Antibody Fv design against a KaiB domain-containing protein

The target was a KaiB domain-containing protein from Agreia: MTETSTPRSAELTLLVAGESSATRSARATLDTLIGDGLAEASHVRVIDILQQPDYALRYRVYFTPSLIVETSTATTTIVGDLHELDEVRSLLAAA

The starting antibody Fv, with each chain numbered sequentially, was: VH: QVQLQESGPGLVKPSETLSLTCTVSGFSVNKHDLHWVRQAPGKGLEWLGVIFNDGITKYNTPFTSRLTISVDTSKNQFSLKLSSVTAADTAVYYCAREIALAFDHWGQGTLVTVSS VL: EIVLTQSPDFQSVTPKEKVTITCRASQSVYEELHWYQQKPDQSPKLLIKHATTLLSGIPSRFSGSGSGTDFTLTINSLEAEDAATYYCQQGYSFPFTFGQGTKLEIK

Here is the predicted structure of the unmutated complex.
Amino acid sequence: MTETSTPRSAELTLLVAGESSATRSARATLDTLIGDGLAEASHVRVIDILQQPDYALRYRVYFTPSLIVETSTATTTIVGDLHELDEVRSLLAAA
Amino acid sequence: QVQLQESGPGLVKPSETLSLTCTVSGFSVNKHDLHWVRQAPGKGLEWLGVIFNDGITKYNTPFTSRLTISVDTSKNQFSLKLSSVTAADTAVYYCAREIALAFDHWGQGTLVTVSS
Amino acid sequence: EIVLTQSPDFQSVTPKEKVTITCRASQSVYEELHWYQQKPDQSPKLLIKHATTLLSGIPSRFSGSGSGTDFTLTINSLEAEDAATYYCQQGYSFPFTFGQGTKLEIK
Repeated sequence: MTETSTPRSAELTLLVAGESSATRSARATLDTLIGDGLAEASHVRVIDILQQPDYALRYRVYFTPSLIVETSTATTTIVGDLHELDEVRSLLAAA
Repeated sequence: QVQLQESGPGLVKPSETLSLTCTVSGFSVNKHDLHWVRQAPGKGLEWLGVIFNDGITKYNTPFTSRLTISVDTSKNQFSLKLSSVTAADTAVYYCAREIALAFDHWGQGTLVTVSS
Repeated sequence: EIVLTQSPDFQSVTPKEKVTITCRASQSVYEELHWYQQKPDQSPKLLIKHATTLLSGIPSRFSGSGSGTDFTLTINSLEAEDAATYYCQQGYSFPFTFGQGTKLEIK
């Protein structure tokens, strides 16, 4: 077990509204987190609210892209393109 | 360890208010969305409502006028009050935690009987 | 409100056989369909979330499939301990709803 390991139980849900540069940036960040072992692919979902609009109501999200991070201790929402990778890494490492 | 536990009176008279408390440990009540679900004897599961991590509530339509869900962060508890009960409200009541739109942990359930 | 209809309501099954339980939604719930096991006098236990994702600690003989309106829970090589009632639940749209349940007995 290394200091970079995180619990595999964190659930990551990225809400997007179609294609955009911000959405591509957020997806690339998720791919990096999976590659670094901070997130598990089977617990990462990307949902387009233009296709599935009730998700926006269920998660009560007003801006996209938004990443919803759910751990055994807390739910946190990060709004934006997720280009500040250190913020996301810190949240997952603290989990 | 995540745990939820229901408590409250097991017997309530018709027309009175059913009042239950769910005590949680392993997480704080204001960090997840928390639900009440009930099951009448021999019957299926019925969703009653949710309190979101910011204190906003949403109730299943038949219960909108009778149901109140509230939270007490200092005791790490959330509560259910169901007013004007009848025999149709006799059920096992569960509190449950939501993760990713599913209920990952449930209390053990408490039977409430509505009878004279 | 989204109605979930399970089939069958009841099934008596020999150990080691494969069991299939279906859940049909009255409108699409996409992948937001979850499966629970409830043994007598116990609370429900989450087995599978988002149609196909098996929860940690659940035996690999359990699997889920489907999306949209048609979903299946499969138990390969049934064990005696799997005697229980199984429920599907949709989490896509309020109000959250459950199927009516499928009771499995072991013969």

All structures and binding effects were predicted and scored by a computer model, not measured.

1. Heavy-chain His32→Tyr made the modelled interaction weaker than in the starting design, which remained the running best. In CDR-H1, histidine had rested against target Thr73 and Ala74 and hydrogen-bonded to the Thr71 backbone. Tyrosine kept these contacts and extended the backbone bonding through Ala74, but heavy-chain Arg97 lost its packing against target Ser72. The larger ring may have fitted this loop less well despite its extra bonds.

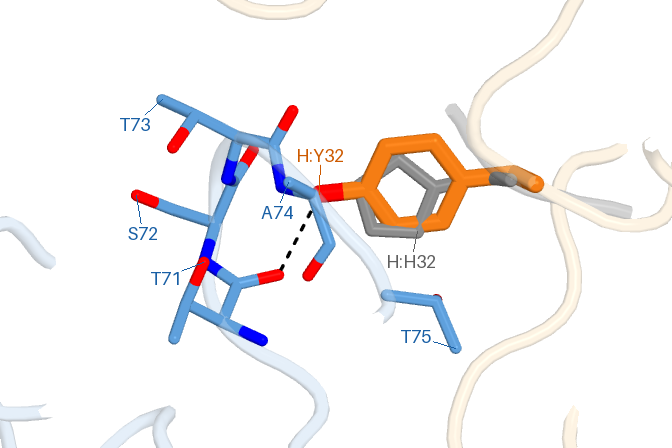
Heavy-chain His32→Tyr is shown with the old side chain in gray, the new one in orange and target Thr71 to Thr75 in blue. The close-ups each come from a single predicted structure, whose polar contacts are dashed; only those that persist from model to model count as bonds in the text.

2. With light-chain Glu32→Gln/Phe96→Tyr, computed binding went down. Glutamine in CDR-L1 preserved the hydrogen bond and packing with target Tyr55 but, being neutral, gave up the salt bridge to Arg45. Tyrosine in CDR-L3 stayed against target Arg58 and added a hydrogen bond to it, while heavy-chain Ile99 lost its packing with target Glu70. The missing salt bridge was a plausible cause, although this design did not separate the two substitutions.

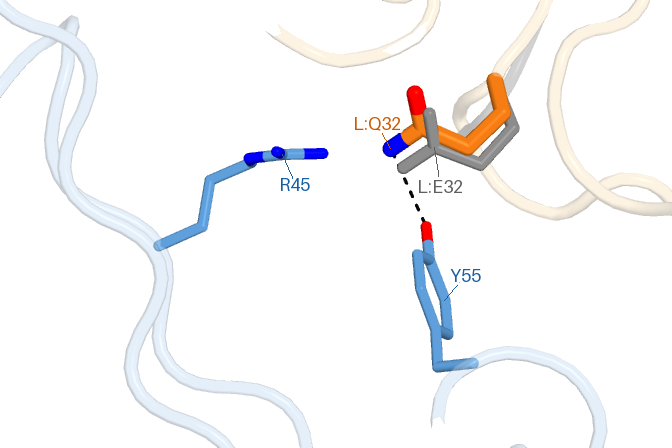
Light-chain Glu32→Gln is shown with target Arg45 and Tyr55.

3. Heavy-chain Asp33→Thr improved the modelled interface and gave a new running best. Neither side chain at this CDR-H1 position made a lasting contact with the target, but heavy-chain Ile56 now lay against target Arg60. The benefit was therefore probably indirect, perhaps a rearrangement of the neighbouring loop once the charge was removed.

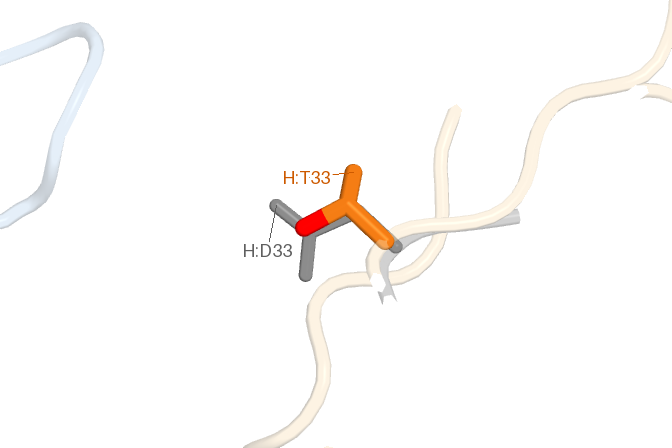
Heavy-chain Asp33→Thr is shown, with no target residue near enough to draw.

4. Heavy-chain Leu101→Ser had a strongly negative predicted effect. This CDR-H3 leucine had nestled against target Tyr55, Arg58 and Tyr59, whereas serine only grazed the last two. Two aromatic rings and the hydrocarbon stem of an arginine offer a good surface for a nonpolar side chain, and serine was probably too short and polar to cover it.

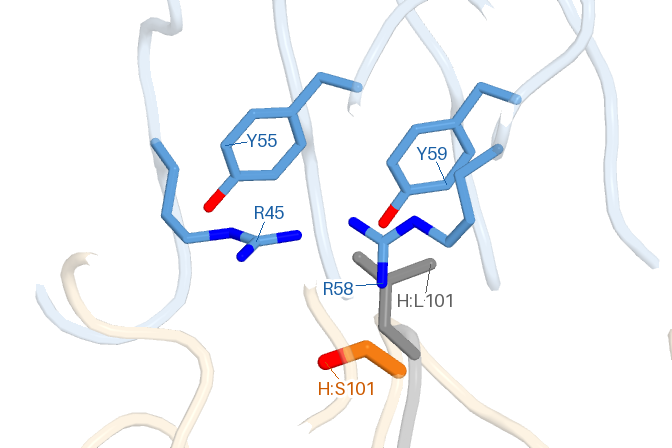
Heavy-chain Leu101→Ser appears among target Arg45, Tyr55, Arg58 and Tyr59.

5. After light-chain Glu32→Trp/Tyr92→Lys, the modelled interface deteriorated sharply. Tryptophan spread over target Arg45, Ile47 and Tyr55 and hydrogen-bonded to Gln52 and Tyr55, but could not replace the Arg45 salt bridge. In CDR-L3, tyrosine had covered target Asp54 and Tyr55 and bonded to the Asp54 backbone; lysine instead made a salt bridge with Asp54 and used its own backbone to bond to Arg58. The new contacts apparently did not make up for the original charge pair and aromatic packing.

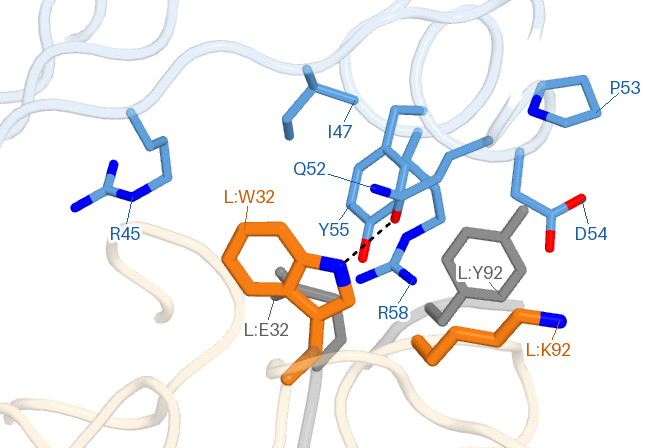
Light-chain Glu32→Trp/Tyr92→Lys is shown with target residues including Arg45, Gln52, Asp54, Tyr55 and Arg58.

6. The design with heavy-chain Glu98→Thr/light-chain Glu32→Gln was inferior to the running best by the score. Two salt bridges disappeared, from CDR-H3 to target Arg58 and from CDR-L1 to target Arg45. Threonine only brushed target Glu70, removing a close approach of like charges, and glutamine still held target Tyr55. Neither that relief nor gains elsewhere, including a hydrogen bond from light-chain Glu31 to target Tyr55, seemed to offset the losses.

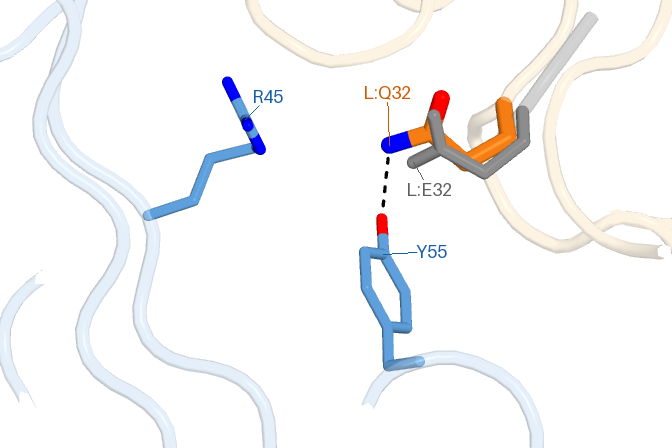
Light-chain Glu32→Gln appears beside target Arg45 and Tyr55.

7. Light-chain Glu32→Asn lowered computed binding. Asparagine retained the packing and hydrogen bond with target Tyr55, leaving the Arg45 salt bridge as the only contact lost. Because the substitution came alone, it gave more direct evidence that negative charge mattered here.

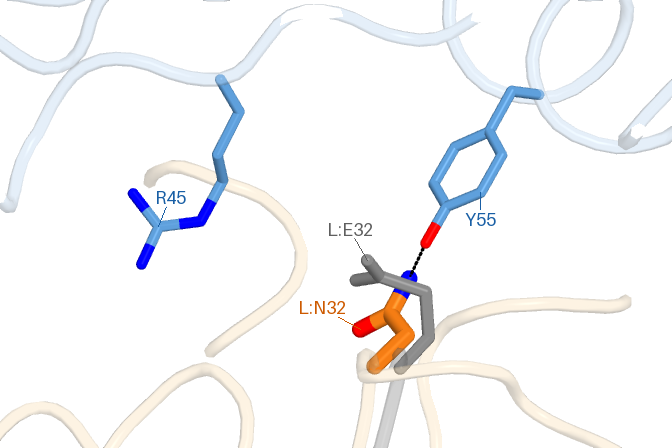
Light-chain Glu32→Asn is shown with target Arg45 and Tyr55.

8. With light-chain His50→Glu/Gly91→Trp, the modelled interaction got much weaker. The CDR-L2 histidine had lain against target Arg45 and hydrogen-bonded to it, and the backbone of the CDR-L3 glycine had bonded to target Arg58. The new complex could not be placed reliably, so its contacts offered no explanation. Crowding by tryptophan where there had been no side chain was one possibility, and loss of the histidine contacts another.

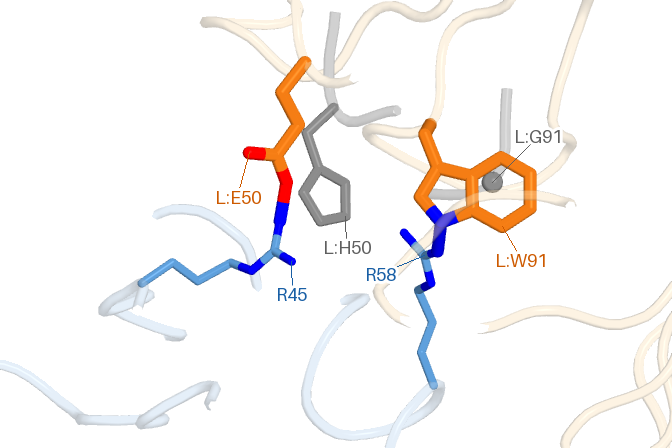
Light-chain His50→Glu/Gly91→Trp is shown with target Arg45 and Arg58.

9. The predicted effect of heavy-chain Ile99→Leu/light-chain Ser93→Tyr was negative. Leucine in CDR-H3 touched target Glu11 and Glu70 as isoleucine had, while tyrosine in CDR-L3 exchanged serine's hydrogen bond to target Asp54 for packing. Heavy-chain His32 also lost a bond to the target Ala74 backbone, and heavy-chain Arg97 its packing with target Ser72. Either the altered branching or the loss of a polar partner for Asp54 could have been responsible.

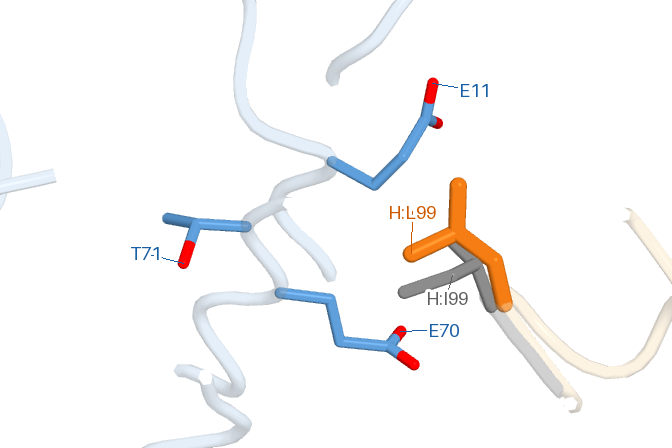
Heavy-chain Ile99→Leu appears with target Glu11, Glu70 and Thr71.

10. Light-chain Glu32→Ser/Tyr92→Asn sent computed binding down steeply. The original residues had together engaged target Arg45, Asp54 and Tyr55, and the replacements lacked both the charge and the aromatic ring. Those losses were a reasonable explanation, but the predicted arrangement was too uncertain to show what the smaller side chains did.

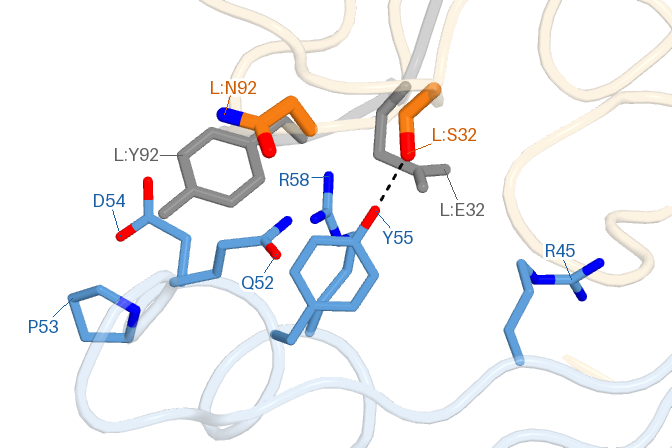
Light-chain Glu32→Ser/Tyr92→Asn is shown with target residues including Arg45, Asp54, Tyr55 and Arg58.

11. Heavy-chain Gly26→Tyr left computed binding essentially unchanged and was not kept. Like glycine, tyrosine at this CDR-H1 position made only glancing contact with target Ser72 and Thr73. The ring seemed to be tolerated at the edge of the interface without finding anything to grip.

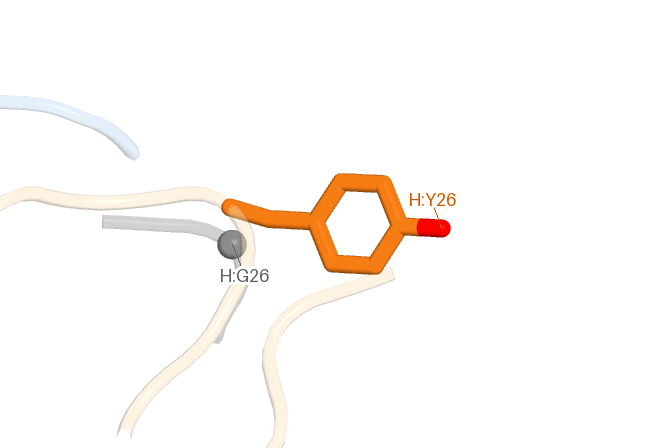
Heavy-chain Gly26→Tyr is shown, with no target residue close enough to include.

12. With heavy-chain Thr33→Gln/light-chain Phe94→Ser, computed binding went up, and both substitutions entered the running best. Glutamine just reached target Thr75, while serine in CDR-L3 gave up phenylalanine's packing against target Arg58. Elsewhere, heavy-chain Asn53 gained a hydrogen bond to the target Thr75 backbone, light-chain Tyr30 settled against target Tyr55, and light-chain Tyr92 moved its bond from the backbone of target Asp54 to the side chain. Heavy-chain Ile99 and Leu101 lost packing with target Glu11 and Tyr55, respectively. The pattern suggested a shift across the interface that could not be credited to either substitution alone.

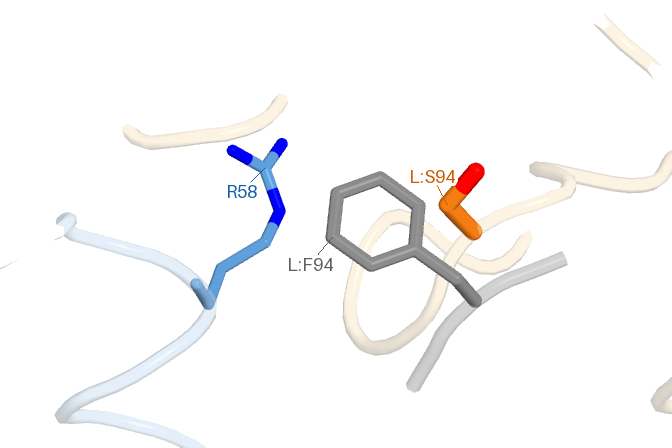
Light-chain Phe94→Ser appears beside target Arg58.

13. Heavy-chain Leu101→Ser, now made in the updated running best, again weakened the modelled interaction greatly. Leucine had still been lying against target Arg58 and Tyr59, and with serine no dependable binding geometry emerged. As in design 4, nonpolar bulk appeared important here.

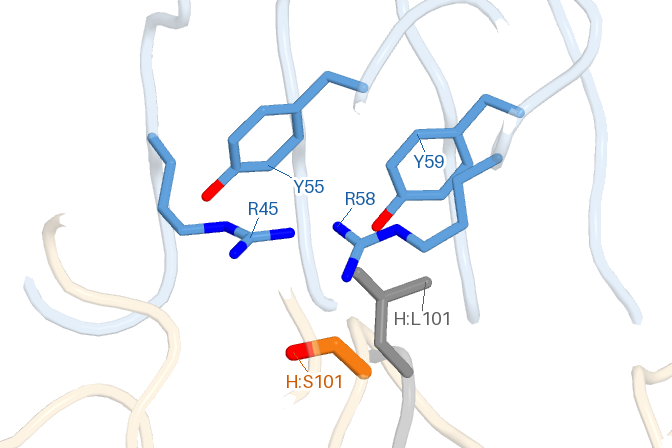
Heavy-chain Leu101→Ser is shown with target Arg45, Tyr55, Arg58 and Tyr59.

14. Heavy-chain His32→Lys/light-chain Tyr30→Ser made the modelled interaction stronger, and this design became the running best. Lysine preserved histidine's packing with target Thr73 and Ala74 and its bonds to the Thr71 and Ala74 backbones, and added a hydrogen bond to Thr75. In CDR-L1, serine gave up packing with target Gln52, stayed against Tyr55 and hydrogen-bonded to both, although light-chain Tyr92 lost its bond to target Asp54. A flexible donor may have suited the target loop better than the rigid tyrosine of design 1, but the serine could equally have supplied the gain.

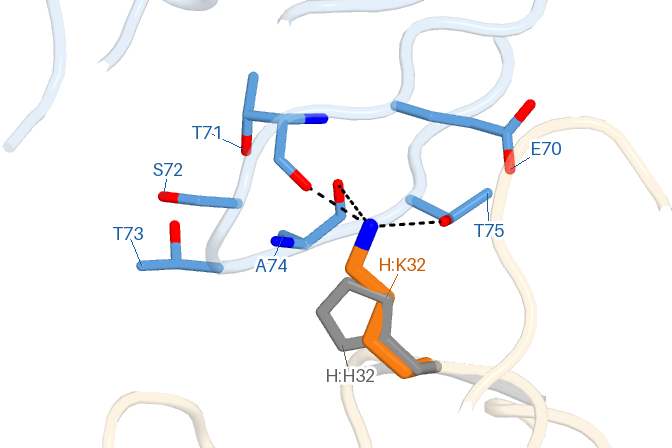
Heavy-chain His32→Lys is shown along target Glu70 to Thr75.

15. The design with heavy-chain Glu98→Gln/light-chain His50→Glu was far inferior by the score. Glutamine lost the salt bridge to target Arg58 and found no stable contact in its place. The new glutamate formed a salt bridge with target Arg45, where histidine had made a hydrogen bond, but also sat near the negatively charged target Glu11. Repulsion there, the lost Arg58 pairing or both probably outweighed the new bridge.

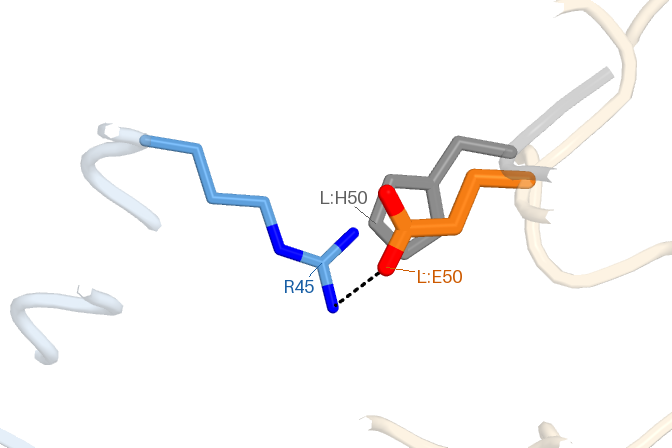
Light-chain His50→Glu appears beside target Arg45.

16. Following heavy-chain Ala100→Ser/Leu101→Ser, the modelled interface deteriorated. In CDR-H3, Ser100 kept alanine's backbone bond to target Glu70 and added one from its hydroxyl, but no longer packed against Glu11. Ser101 scarcely reached target Arg58 and lost Tyr59, and heavy-chain Ile99 came away from target Glu70. An added hydrogen bond was apparently a poor exchange for this packing.

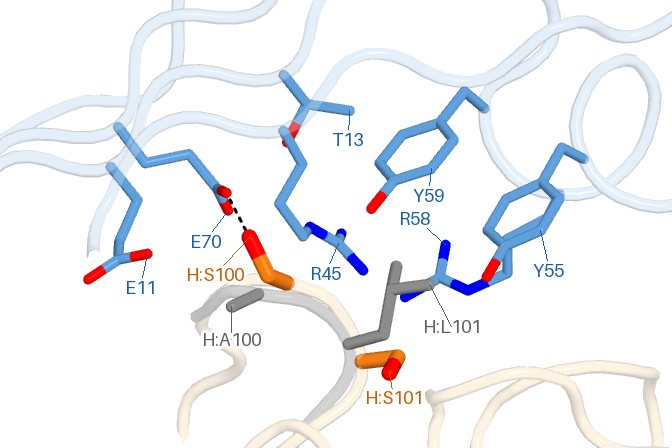
Heavy-chain Ala100→Ser/Leu101→Ser is shown with target residues including Glu11, Arg58, Tyr59 and Glu70.

17. Light-chain Glu32→Asp had a roughly neutral predicted effect, so the running best kept glutamate. Aspartate reproduced the salt bridge with target Arg45 and the hydrogen bond and packing with Tyr55. Comparison with the similarly sized asparagine of design 7 suggested that charge mattered more than length.

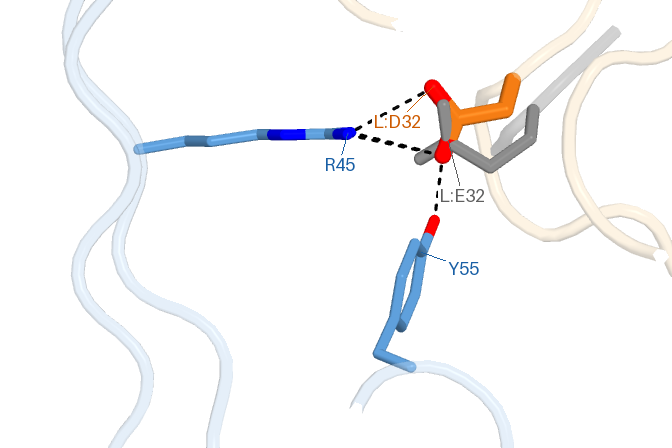
Light-chain Glu32→Asp is shown with target Arg45 and Tyr55.

The overall best was design 14, with a confidently predicted interface and computed binding far above that of the start. It carried heavy-chain His32→Lys/Asp33→Gln and light-chain Tyr30→Ser/Phe94→Ser: VH: QVQLQESGPGLVKPSETLSLTCTVSGFSVNKKQLHWVRQAPGKGLEWLGVIFNDGITKYNTPFTSRLTISVDTSKNQFSLKLSSVTAADTAVYYCAREIALAFDHWGQGTLVTVSS VL: EIVLTQSPDFQSVTPKEKVTITCRASQSVSEELHWYQQKPDQSPKLLIKHATTLLSGIPSRFSGSGSGTDFTLTINSLEAEDAATYYCQQGYSSPFTFGQGTKLEIK

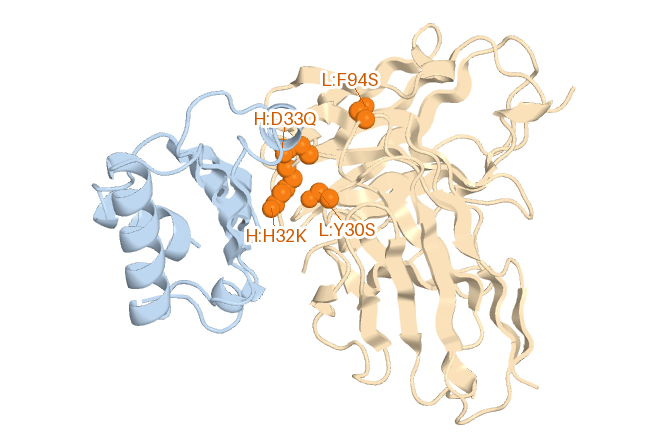
The final complex is shown with the target in pale blue, the binder in pale orange and the side chains that differ from the start as orange spheres.

Against this target, the predictions favored a nonpolar contact flanked by matched charges. Heavy-chain position 101 called for a hydrophobic side chain such as leucine against target Arg58 and Tyr59, and light-chain position 32 for glutamate or aspartate opposite target Arg45. Paired substitutions gave less direct support for keeping heavy-chain Glu98 opposite target Arg58, the ring of light-chain Tyr92 over target Asp54 and Tyr55, and light-chain His50 and Gly91. Salt bridges from heavy-chain Asp54 to target Arg60 and from light-chain Lys49 to target Glu11 persisted but were never tested.

Around this core, the predictions favored polar side chains: lysine at heavy-chain 32 along target Thr71 to Thr75, together with serine at light-chain 30 beside target Gln52 and Tyr55, and a neutral residue at heavy-chain 33. Light-chain 94 did not need its ring. The changes to avoid were shrinking heavy-chain Leu101 to serine, neutralizing the acids facing target Arg45 and Arg58, and placing tyrosine at heavy-chain 32, along with, less certainly, bulk at light-chain 91 or an acid at light-chain 50.